# Tuning a minibinder against a fungal acylphosphatase

The target is acylphosphatase from Ustilaginomycotina: MSSYLYFRVTGLVQGVLFRKSTLQQAHDLQLRGWVRNEPDGSVCGEAAGPTEHVQRLRDYLHIGPREARVDNVDVMFIKHHDISTSTLPIPFEIRS

The starting minibinder has 78 residues: SERYRELVDEAVEDVYKILGEKEAKEKLKKAKTPEEKFDVMVDLMIEGKISPEEKKGRSHARFKNRFAEAAKAAQAAQ

Structure prediction before any mutation:
């Protein structure tokens, strides 16, 4: 079973290596997708892959790296039997 | 539930605005139930034809909010 995740993380989450740590997590979990800093100070992204691995990424986003303060994680998490038609980046990438 | 159906129907309206009436009608022509409409919208999002990124426009922001709430309601039945 595969899943899709859209996320938006708010708090003290930019300038604290949040994107780099998210990239490392996503690579370790073999997830496709991307993460980006937003002008409003949030960190957003998408991820897709095996449901259990997407759940682990979602859980990590509530914690973040040591210097981050995560105030809220807004997610759209969808179980779906087939994500083979996804256009999400492989491998997971940091976007500008 | 009635709230789930309302959220799905409202998200479908946003899909019409994002894709245009002709393409949205074609993609949704066989979807009769709220569950079928939801599944079509999942497929469109995974294929990259519609995006939850709020900053792309008002229709995308409304779609994201309505669809995310519908998805939570669908998953709560598990």
């Amino acid at each position: 079973m595969s899943s899709y995740l859209y996320f938006r993380v708010t708090g003290l989450v930019q300038g604290v290596l949040f994107r780099k740590s998210t990239l490392q997590q996503a690579h370790d979990l073999q997830l496709r997708g991307w993460v980006r800093n937003e002008p409003d100070g949030s960190v957003c992204g998408e991820a897709a892959g095996p449901t259990e691995h997407v759940q682990r990424l979602r859980d990590y986003l509530h914690i973040g790296p040591r210097e981050a303060r995560v105030d809220n994680v807004d997610v759209m998490f969808i179980k779906h039997h087939d994500i083979s038609t996804s256009t999400l980046p492989i491998p997971f990438e940091i976007r500008s | 539930s009635e709230r789930y159906r309302e959220l799905v129907d409202e998200a479908v309206e946003d899909v019409y605005k994002i894709l245009g009436e002709k393409e949205a009608k074609e993609k949704l022509k066989k979807a009769k139930t709220p569950e079928e409409k939801f599944d079509v919208m999942v497929d469109l999002m995974i294929e990259g034809k519609i995006s939850p990124e709020e900053k792309k426009g008002r229709s995308h922001a409304r779609f994201k909010n309505r669809f995310a709430e519908a998805a939570k309601a669908a998953q709560a039945a598990q």

Nothing here has been measured in a lab; every structure and every effect on binding is a model's prediction.

## The binder's helices 3 and 4

The binder bearing Glu47Gln in helix 3 and Phe67His in helix 4 is predicted to fall far short of the starting design, which remains the running best. Originally, Glu47 grazes the target's Thr85 and Thr87, while Phe67 rests against its Met76 and Ile78. The variant cannot be placed reliably on the target. A polar histidine may suit those greasy neighbors poorly, but either mutation could be responsible.

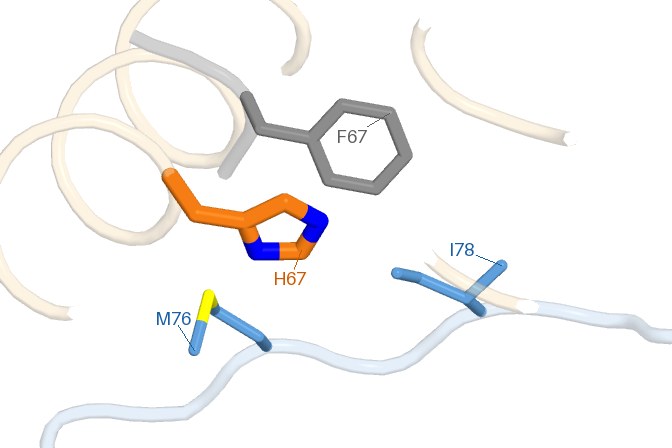
Phe67His beside the target's Met76 and Ile78, with the old side chain in gray, the new one in orange and target residues in blue. Only one of the repeated predictions is pictured each time, with dashes for its possible hydrogen bonds; only those that persist from model to model count as bonds in the text.

Lys64Arg and Gln75Arg, both in helix 4, leave a weaker predicted binder. Lys64 lies against the target's Tyr6 and forms a salt bridge with its Asp74, while Gln75 touches target Phe77 and hydrogen-bonds to its backbone. With two arginines, the model finds no trustworthy binding position, so the fate of these contacts is unknown.

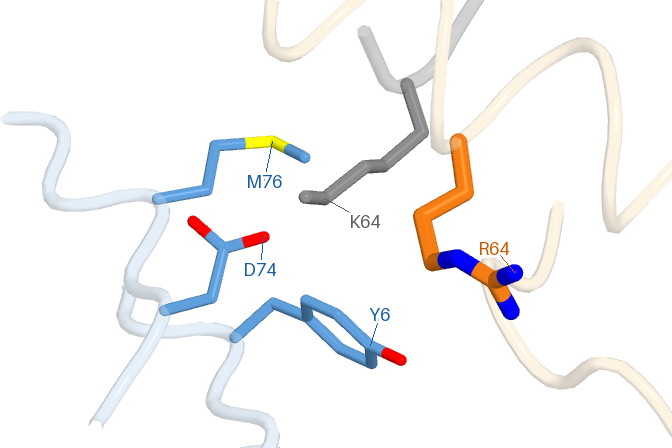
Lys64Arg near the target's Tyr6, Asp74 and Met76.

Modelling Phe67Met with Gln75Glu places the design far above the running best, and both mutations carry forward. Glu75 trades the contacts with target Phe77 for a salt bridge to target Lys79. Met67 only brushes the target's Met76 and Ile78, but helix 3 engages more fully: binder Phe38 meets target Ile78, binder Asp39 meets target His80, and the backbone of binder Ile46 hydrogen-bonds to target Ser86. The new charge pair may help, or losing the rigid ring may let the helices settle.

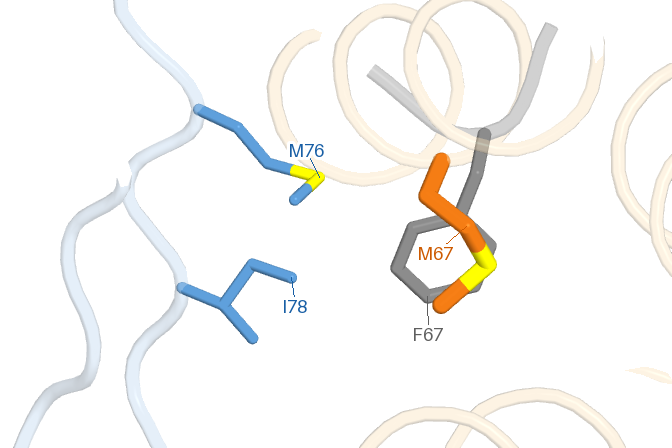
Phe67Met next to the target's Met76 and Ile78.

## The binder's loop and the end of helix 3

For the loop mutation Glu53Leu, the predicted standing is far below the running best. Glu53 touches the target's Trp34 and forms a salt bridge with its Arg36. Leucine nestles among the target's Tyr6, Trp34, Cys44 and Glu46, and the binder's Glu54 and Lys55 no longer sit near like charges. Those apparent gains seem unable to pay for removing the acidic group and its salt bridge.

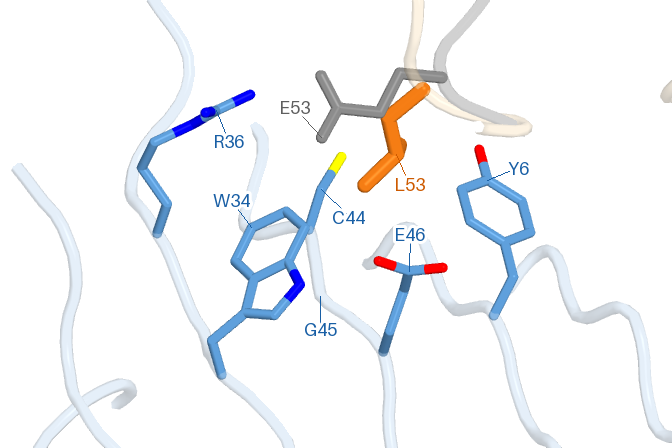
Glu53Leu among the target's Tyr6, Trp34, Arg36, Cys44 and Glu46.

The design carrying Ile46Glu in helix 3 and Lys55Leu in the loop is predicted to underperform the running best by a wide margin. Ile46 fits against the target's Tyr4, Ile83 and Ser86, and Lys55 pairs with its Glu38. No dependable complex emerges for the variant. Putting a charge in a largely nonpolar spot and removing one from a salt bridge could each be costly.

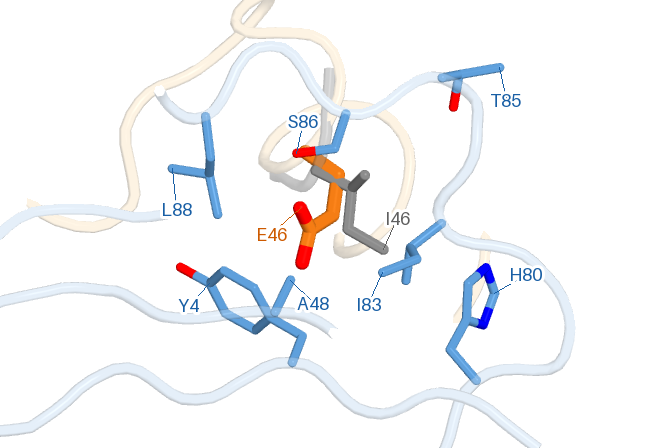
Ile46Glu, laid onto the earlier design's pose, near the target's Tyr4, Ile83 and Ser86.

Ile46Leu and Glu47Met make a stronger predicted binder, which becomes the running best. The partners stay the same: position 46 sits against the target's Tyr4, Ile83 and Ser86, position 47 against its Thr85, and the backbone hydrogen bonds to its Ser86 and Thr87 persist. The contacts therefore do not explain the gain, though a subtly better nonpolar fit is possible.

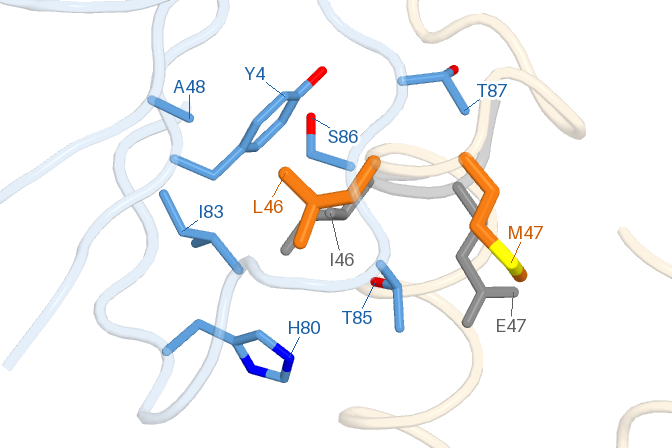
Ile46Leu and Glu47Met with the target's Tyr4, Ile83, Thr85, Ser86 and Thr87.

## Across the target's strands

Modelled alone, Lys64Arg in helix 4 lands far below the running best. Lysine lies along the target's Tyr6 and Met76 and ends in a salt bridge with its Asp74. Arginine keeps only the Tyr6 contact. Since both are positive, charge is evidently not enough, and the broad, flat tip of arginine probably fails to fit where lysine's small amine does.

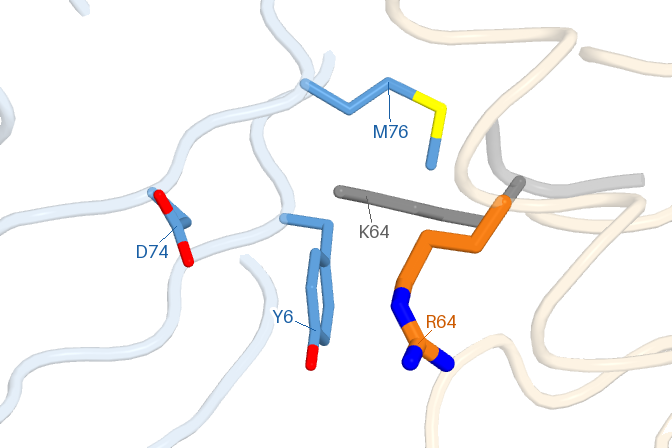
Lys64Arg alongside the target's Tyr6, Asp74 and Met76.

With Val42Lys in helix 3 and Met67Asn in helix 4, the computed standing is far behind the running best. Val42 sits against the target's Ile78 and His80, while Met67 lightly touches its Met76 and Ile78. The model cannot settle on a bound arrangement for the variant. Both mutations bring water-loving groups to a mostly hydrophobic surface, where burying them is likely expensive.

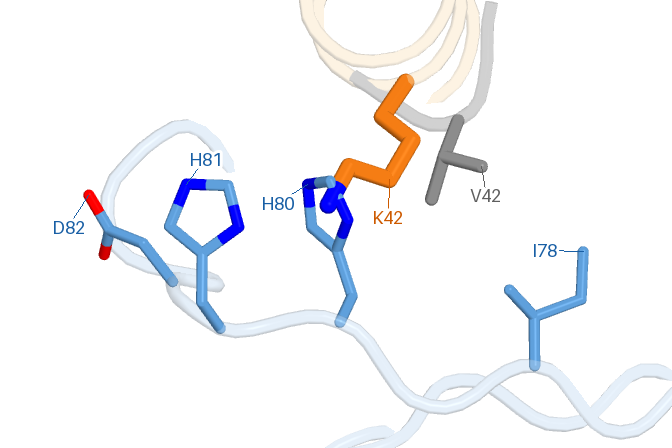
Val42Lys, laid onto the earlier design's pose, by the target's Ile78, His80, His81 and Asp82.

The binder bearing Asp39Ser in helix 3 and Pro52Thr in the loop is predicted to do far worse than the running best. Serine only skims target His80, where aspartate makes firm contact. Threonine keeps proline's contacts with the target's Tyr6 and Glu46 and adds a hydrogen bond to the latter, but loses target Met76. Binder Leu46 also loses its hydrogen bond to target Ser86, and binder Glu53 its bridge to target Arg36. Proline's rigidity may help organize the loop, though its share is not isolated.

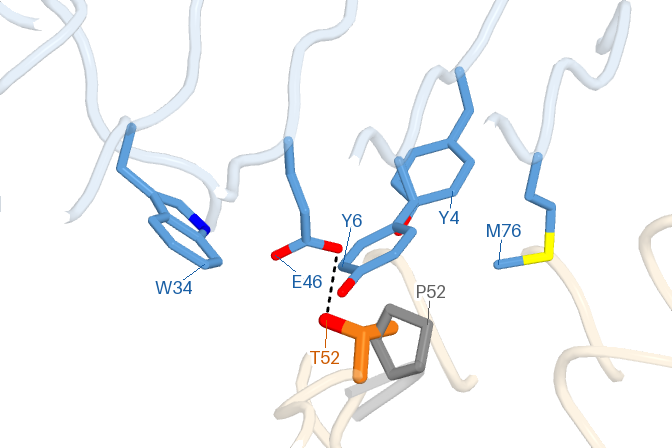
Pro52Thr among the target's Tyr4, Tyr6, Trp34, Glu46 and Met76.

The loop mutations Glu54Asp and Lys55Thr leave a much weaker binder in the prediction. Glu54 sits near a like charge, target Asp74, and Lys55 sits near target Arg36 while pairing with target Glu38. Shorter side chains might ease the repulsions, but threonine cannot keep the salt bridge. With no reliable structure for the variant's complex, the cause stays open.

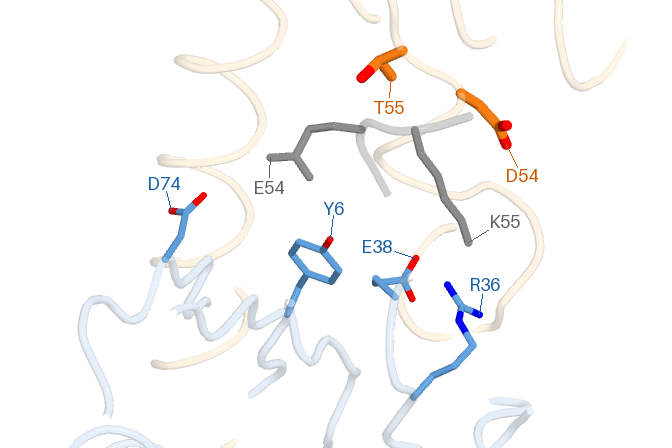
Glu54Asp and Lys55Thr, laid onto the earlier design's pose, near the target's Tyr6, Arg36, Glu38 and Asp74.

The model places Met47Glu with Lys64Phe far below the running best. Back as glutamate, position 47 keeps its backbone hydrogen bond to target Thr87 but no longer rests on target Thr85. Phe64 retains the target's Met76 while losing its Tyr6 and Asp74. A new salt bridge from binder Glu53 to target Arg95 does not rescue the design. The result fits a need for lysine at 64, although both mutations may contribute.

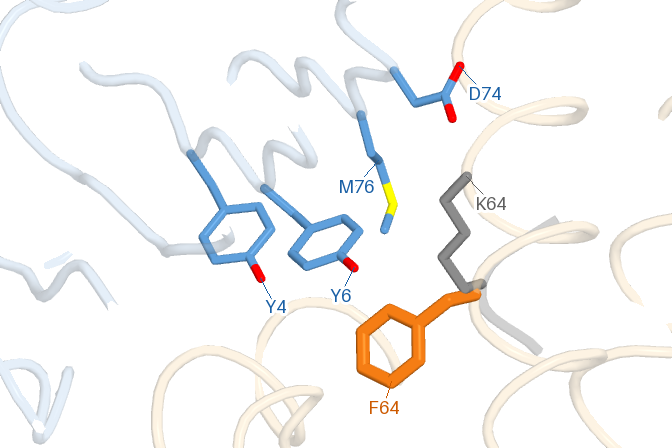
Lys64Phe with the target's Tyr4, Tyr6, Asp74 and Met76.

For Gly48Lys in the loop and Ala68Thr in helix 4, the predicted standing is far beneath the running best. Position 48 makes only glancing contact before and after, while the larger Thr68 loses alanine's close fit against target Met76. The whole binder shifts: its Met45 leaves the target's Tyr4 and Met76, its Leu46 trades target Ile83 for Met76, and its Met47 picks up the target's Tyr4 and Ser86. The original seating may need a small residue at one or both mutated sites.

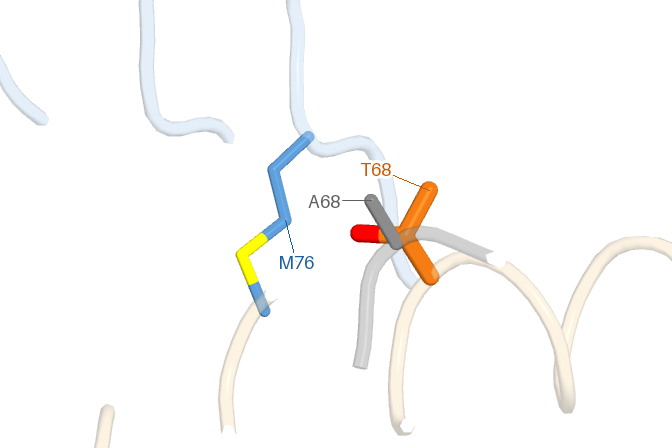
Ala68Thr beside the target's Met76.

## Charged side chains of the loop and helix 4

The binder bearing Glu53Asp is predicted to outperform the running best and takes its place. One carbon shorter, the acid leaves the target's Tyr6, Trp34 and Arg36 to form a salt bridge with its Arg8, though it stays near the like charge of target Glu38. Its neighbors change partners too. Binder Glu54 also pairs with Arg8, while binder Lys55 lies against that arginine, swaps target Glu38 for Asp40 and escapes target Arg36. The gain plausibly comes from better charge matching across the loop, with an acid still at 53.

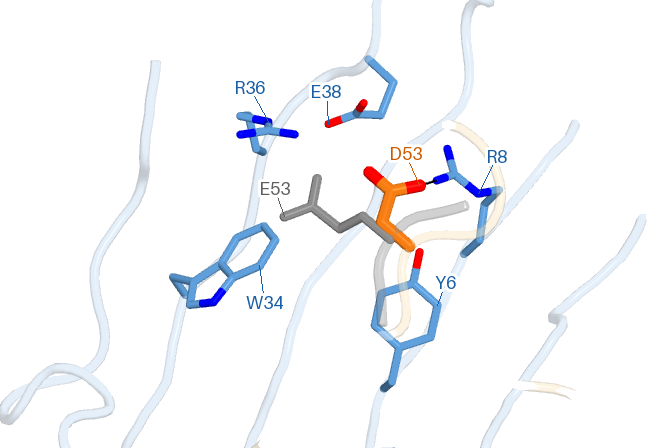
Glu53Asp among the target's Tyr6, Arg8, Trp34, Arg36 and Glu38.

Glu75Leu in helix 4 leaves the binder about equally good in the prediction, so Glu75 stays. In the running best, this glutamate now only grazes target Lys79, its earlier salt bridge partner. Leucine lies against that lysine without a clear benefit, suggesting that position 75 contributes little at this stage.

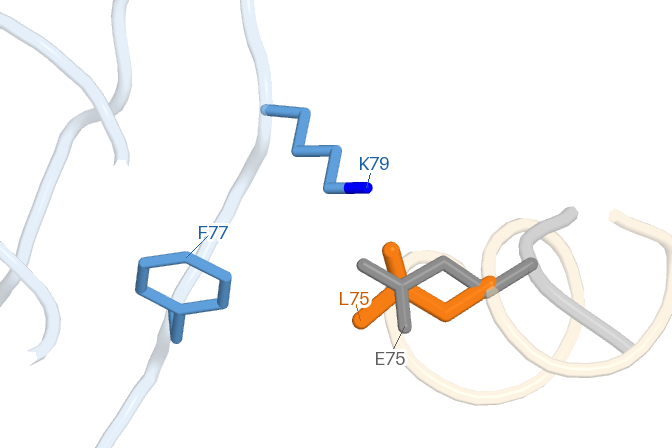
Glu75Leu near the target's Phe77 and Lys79.

Modelling Met47Glu with Glu54Asn puts the design below the running best. Position 47 keeps its contacts with the target's Thr85 and Thr87. The visible change is in the loop, where Glu54 hydrogen-bonds to target Tyr6 and pairs with target Arg8, and the shorter, neutral asparagine scarcely reaches either. That loss may outweigh any relief from the negative charge of target Asp74, though removing Met47 could also matter.

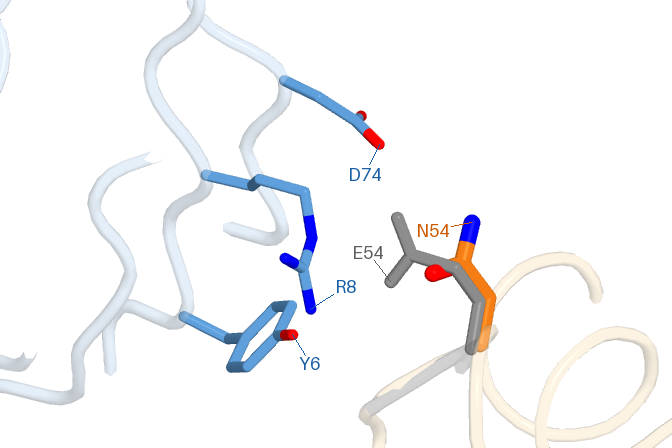
Glu54Asn with the target's Tyr6, Arg8 and Asp74.

With Glu54Gln and Lys64Tyr, the computed standing is far below the running best. Gln54 has no lasting contact in place of those with the target's Tyr6 and Arg8. Tyr64 still lies against the target's Tyr6 and Met76 but cannot form the salt bridge to its Asp74. Binder Asp53 loses Arg8 as well, and binder Pro52 moves from target Met76 to the target's Trp34, Arg36 and Glu46. Removing the two charges appears to unravel the surrounding network.

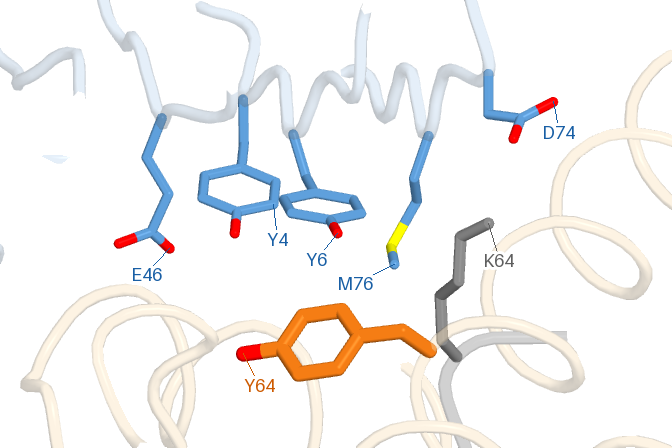
Lys64Tyr among the target's Tyr4, Tyr6, Glu46, Asp74 and Met76.

## Where helix 3 meets the target's His80 and the loop beyond

The design carrying Asp43Met and Leu46Lys is predicted to trail the running best by a long way. Asp43 hydrogen-bonds to the target's His80 and Thr85, whereas methionine merely brushes Thr85. Lys46 keeps the target's Tyr4 and Ser86 and adds a hydrogen bond to the backbone of its Asp82, but gives up its Ile83. Binder Asp39 also comes off His80. The new bonding apparently cannot replace what is lost.

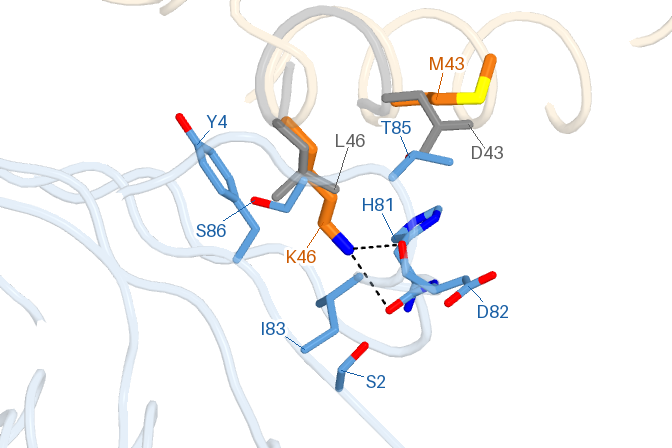
Leu46Lys and Asp43Met near the target's Tyr4, Asp82, Ile83, Thr85 and Ser86.

Leu46Ala and Met47Glu leave a far weaker predicted binder. Alanine still touches target Tyr4 but loses the target's Ile83 and Ser86, and Glu47 hardly reaches its Thr85 and Thr87. The backbone hydrogen bonds from both positions disappear. This suggests that side-chain bulk here helps hold the binder's main chain against the target's loop.

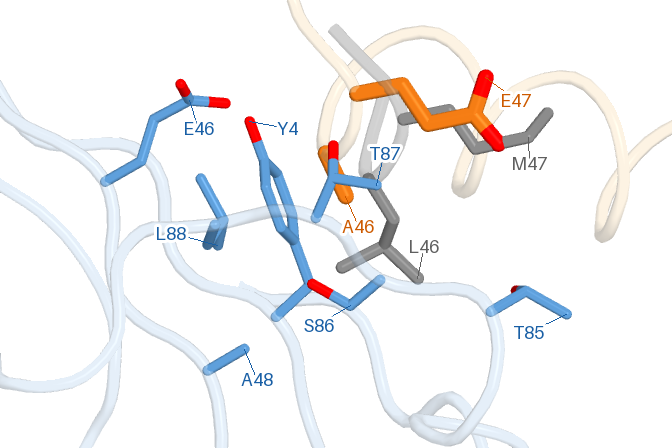
Leu46Ala and Met47Glu with the target's Tyr4, Thr85, Ser86, Thr87 and Leu88.

The model ranks Asp43Asn with Lys55Met far below the running best. Asp43 supplies hydrogen bonds to the target's His80 and Thr85, and Lys55 rests on its Arg8 while pairing with its Asp40. The variant yields no convincing bound structure. Both replacements are similar in size to the originals but neutral, so charge probably matters at one or both sites.

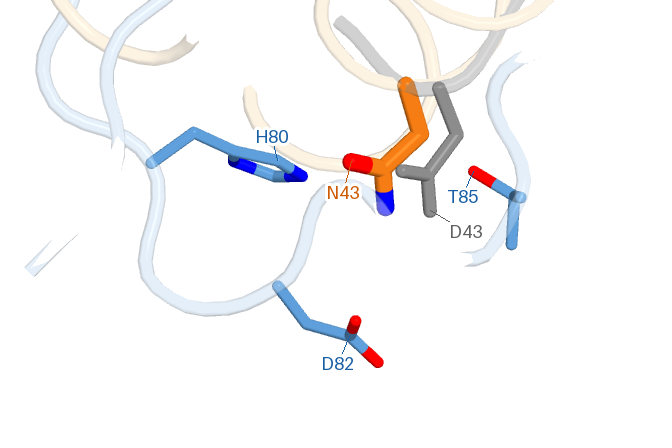
Asp43Asn, laid onto the earlier design's pose, beside the target's His80, Asp82 and Thr85.

## The whole interface

The best design overall carries Ile46Leu, Glu47Met, Glu53Asp, Phe67Met and Gln75Glu. It is predicted to be far better than the start, and its interface is modelled with confidence.

Its sequence is: SERYRELVDEAVEDVYKILGEKEAKEKLKKAKTPEEKFDVMVDLMLMGKISPDEKKGRSHARFKNRMAEAAKAAEAAQ

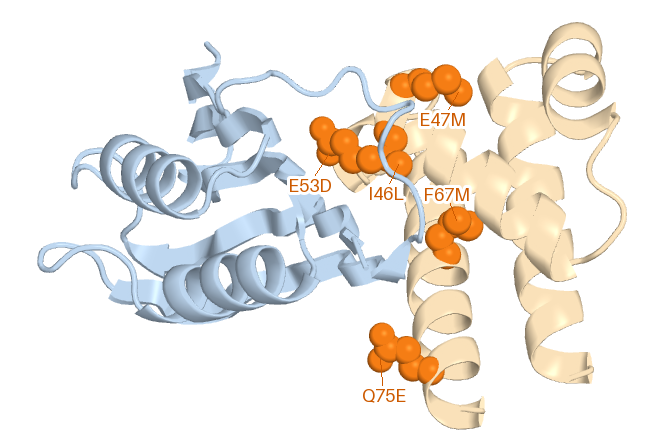
The final complex, with the target in pale blue, the binder in pale orange and side chains that differ from the start as orange spheres.

The predictions favor a binder that covers the target's Tyr4, Met76, Ile78 and Ile83 with nonpolar side chains, here Phe38, Val42, Met45, Leu46 and the small Ala68. Leu46 and Met47 are the preferred pair at the end of helix 3, where the backbone bonds to the target's Ser86 and Thr87. Nearby, the binder's Asp39 and Asp43 engage target His80. Binder Met67 and Glu75 help when introduced together, but neither ends up a major contact, and leucine serves about as well at 75.

Around that patch, the predictions favor precisely placed charges. The clearest evidence, from single mutations, is for lysine at binder position 64, facing target Asp74, and aspartate at 53, facing target Arg8. Paired mutations also support keeping the binder's Pro52 against the target's Tyr6 and Met76, its Glu54 on target Arg8 and its Lys55 on target Asp40.

Designs fare worse in the model when they neutralize these charges, bring charged or polar groups to binder positions 42, 46 or 67, shrink 46, or enlarge 48 and 68, though most of these changes appear only in pairs. Even similar residues need checking one by one, because on this surface the reach and shape of a side chain seem to matter as much as its charge.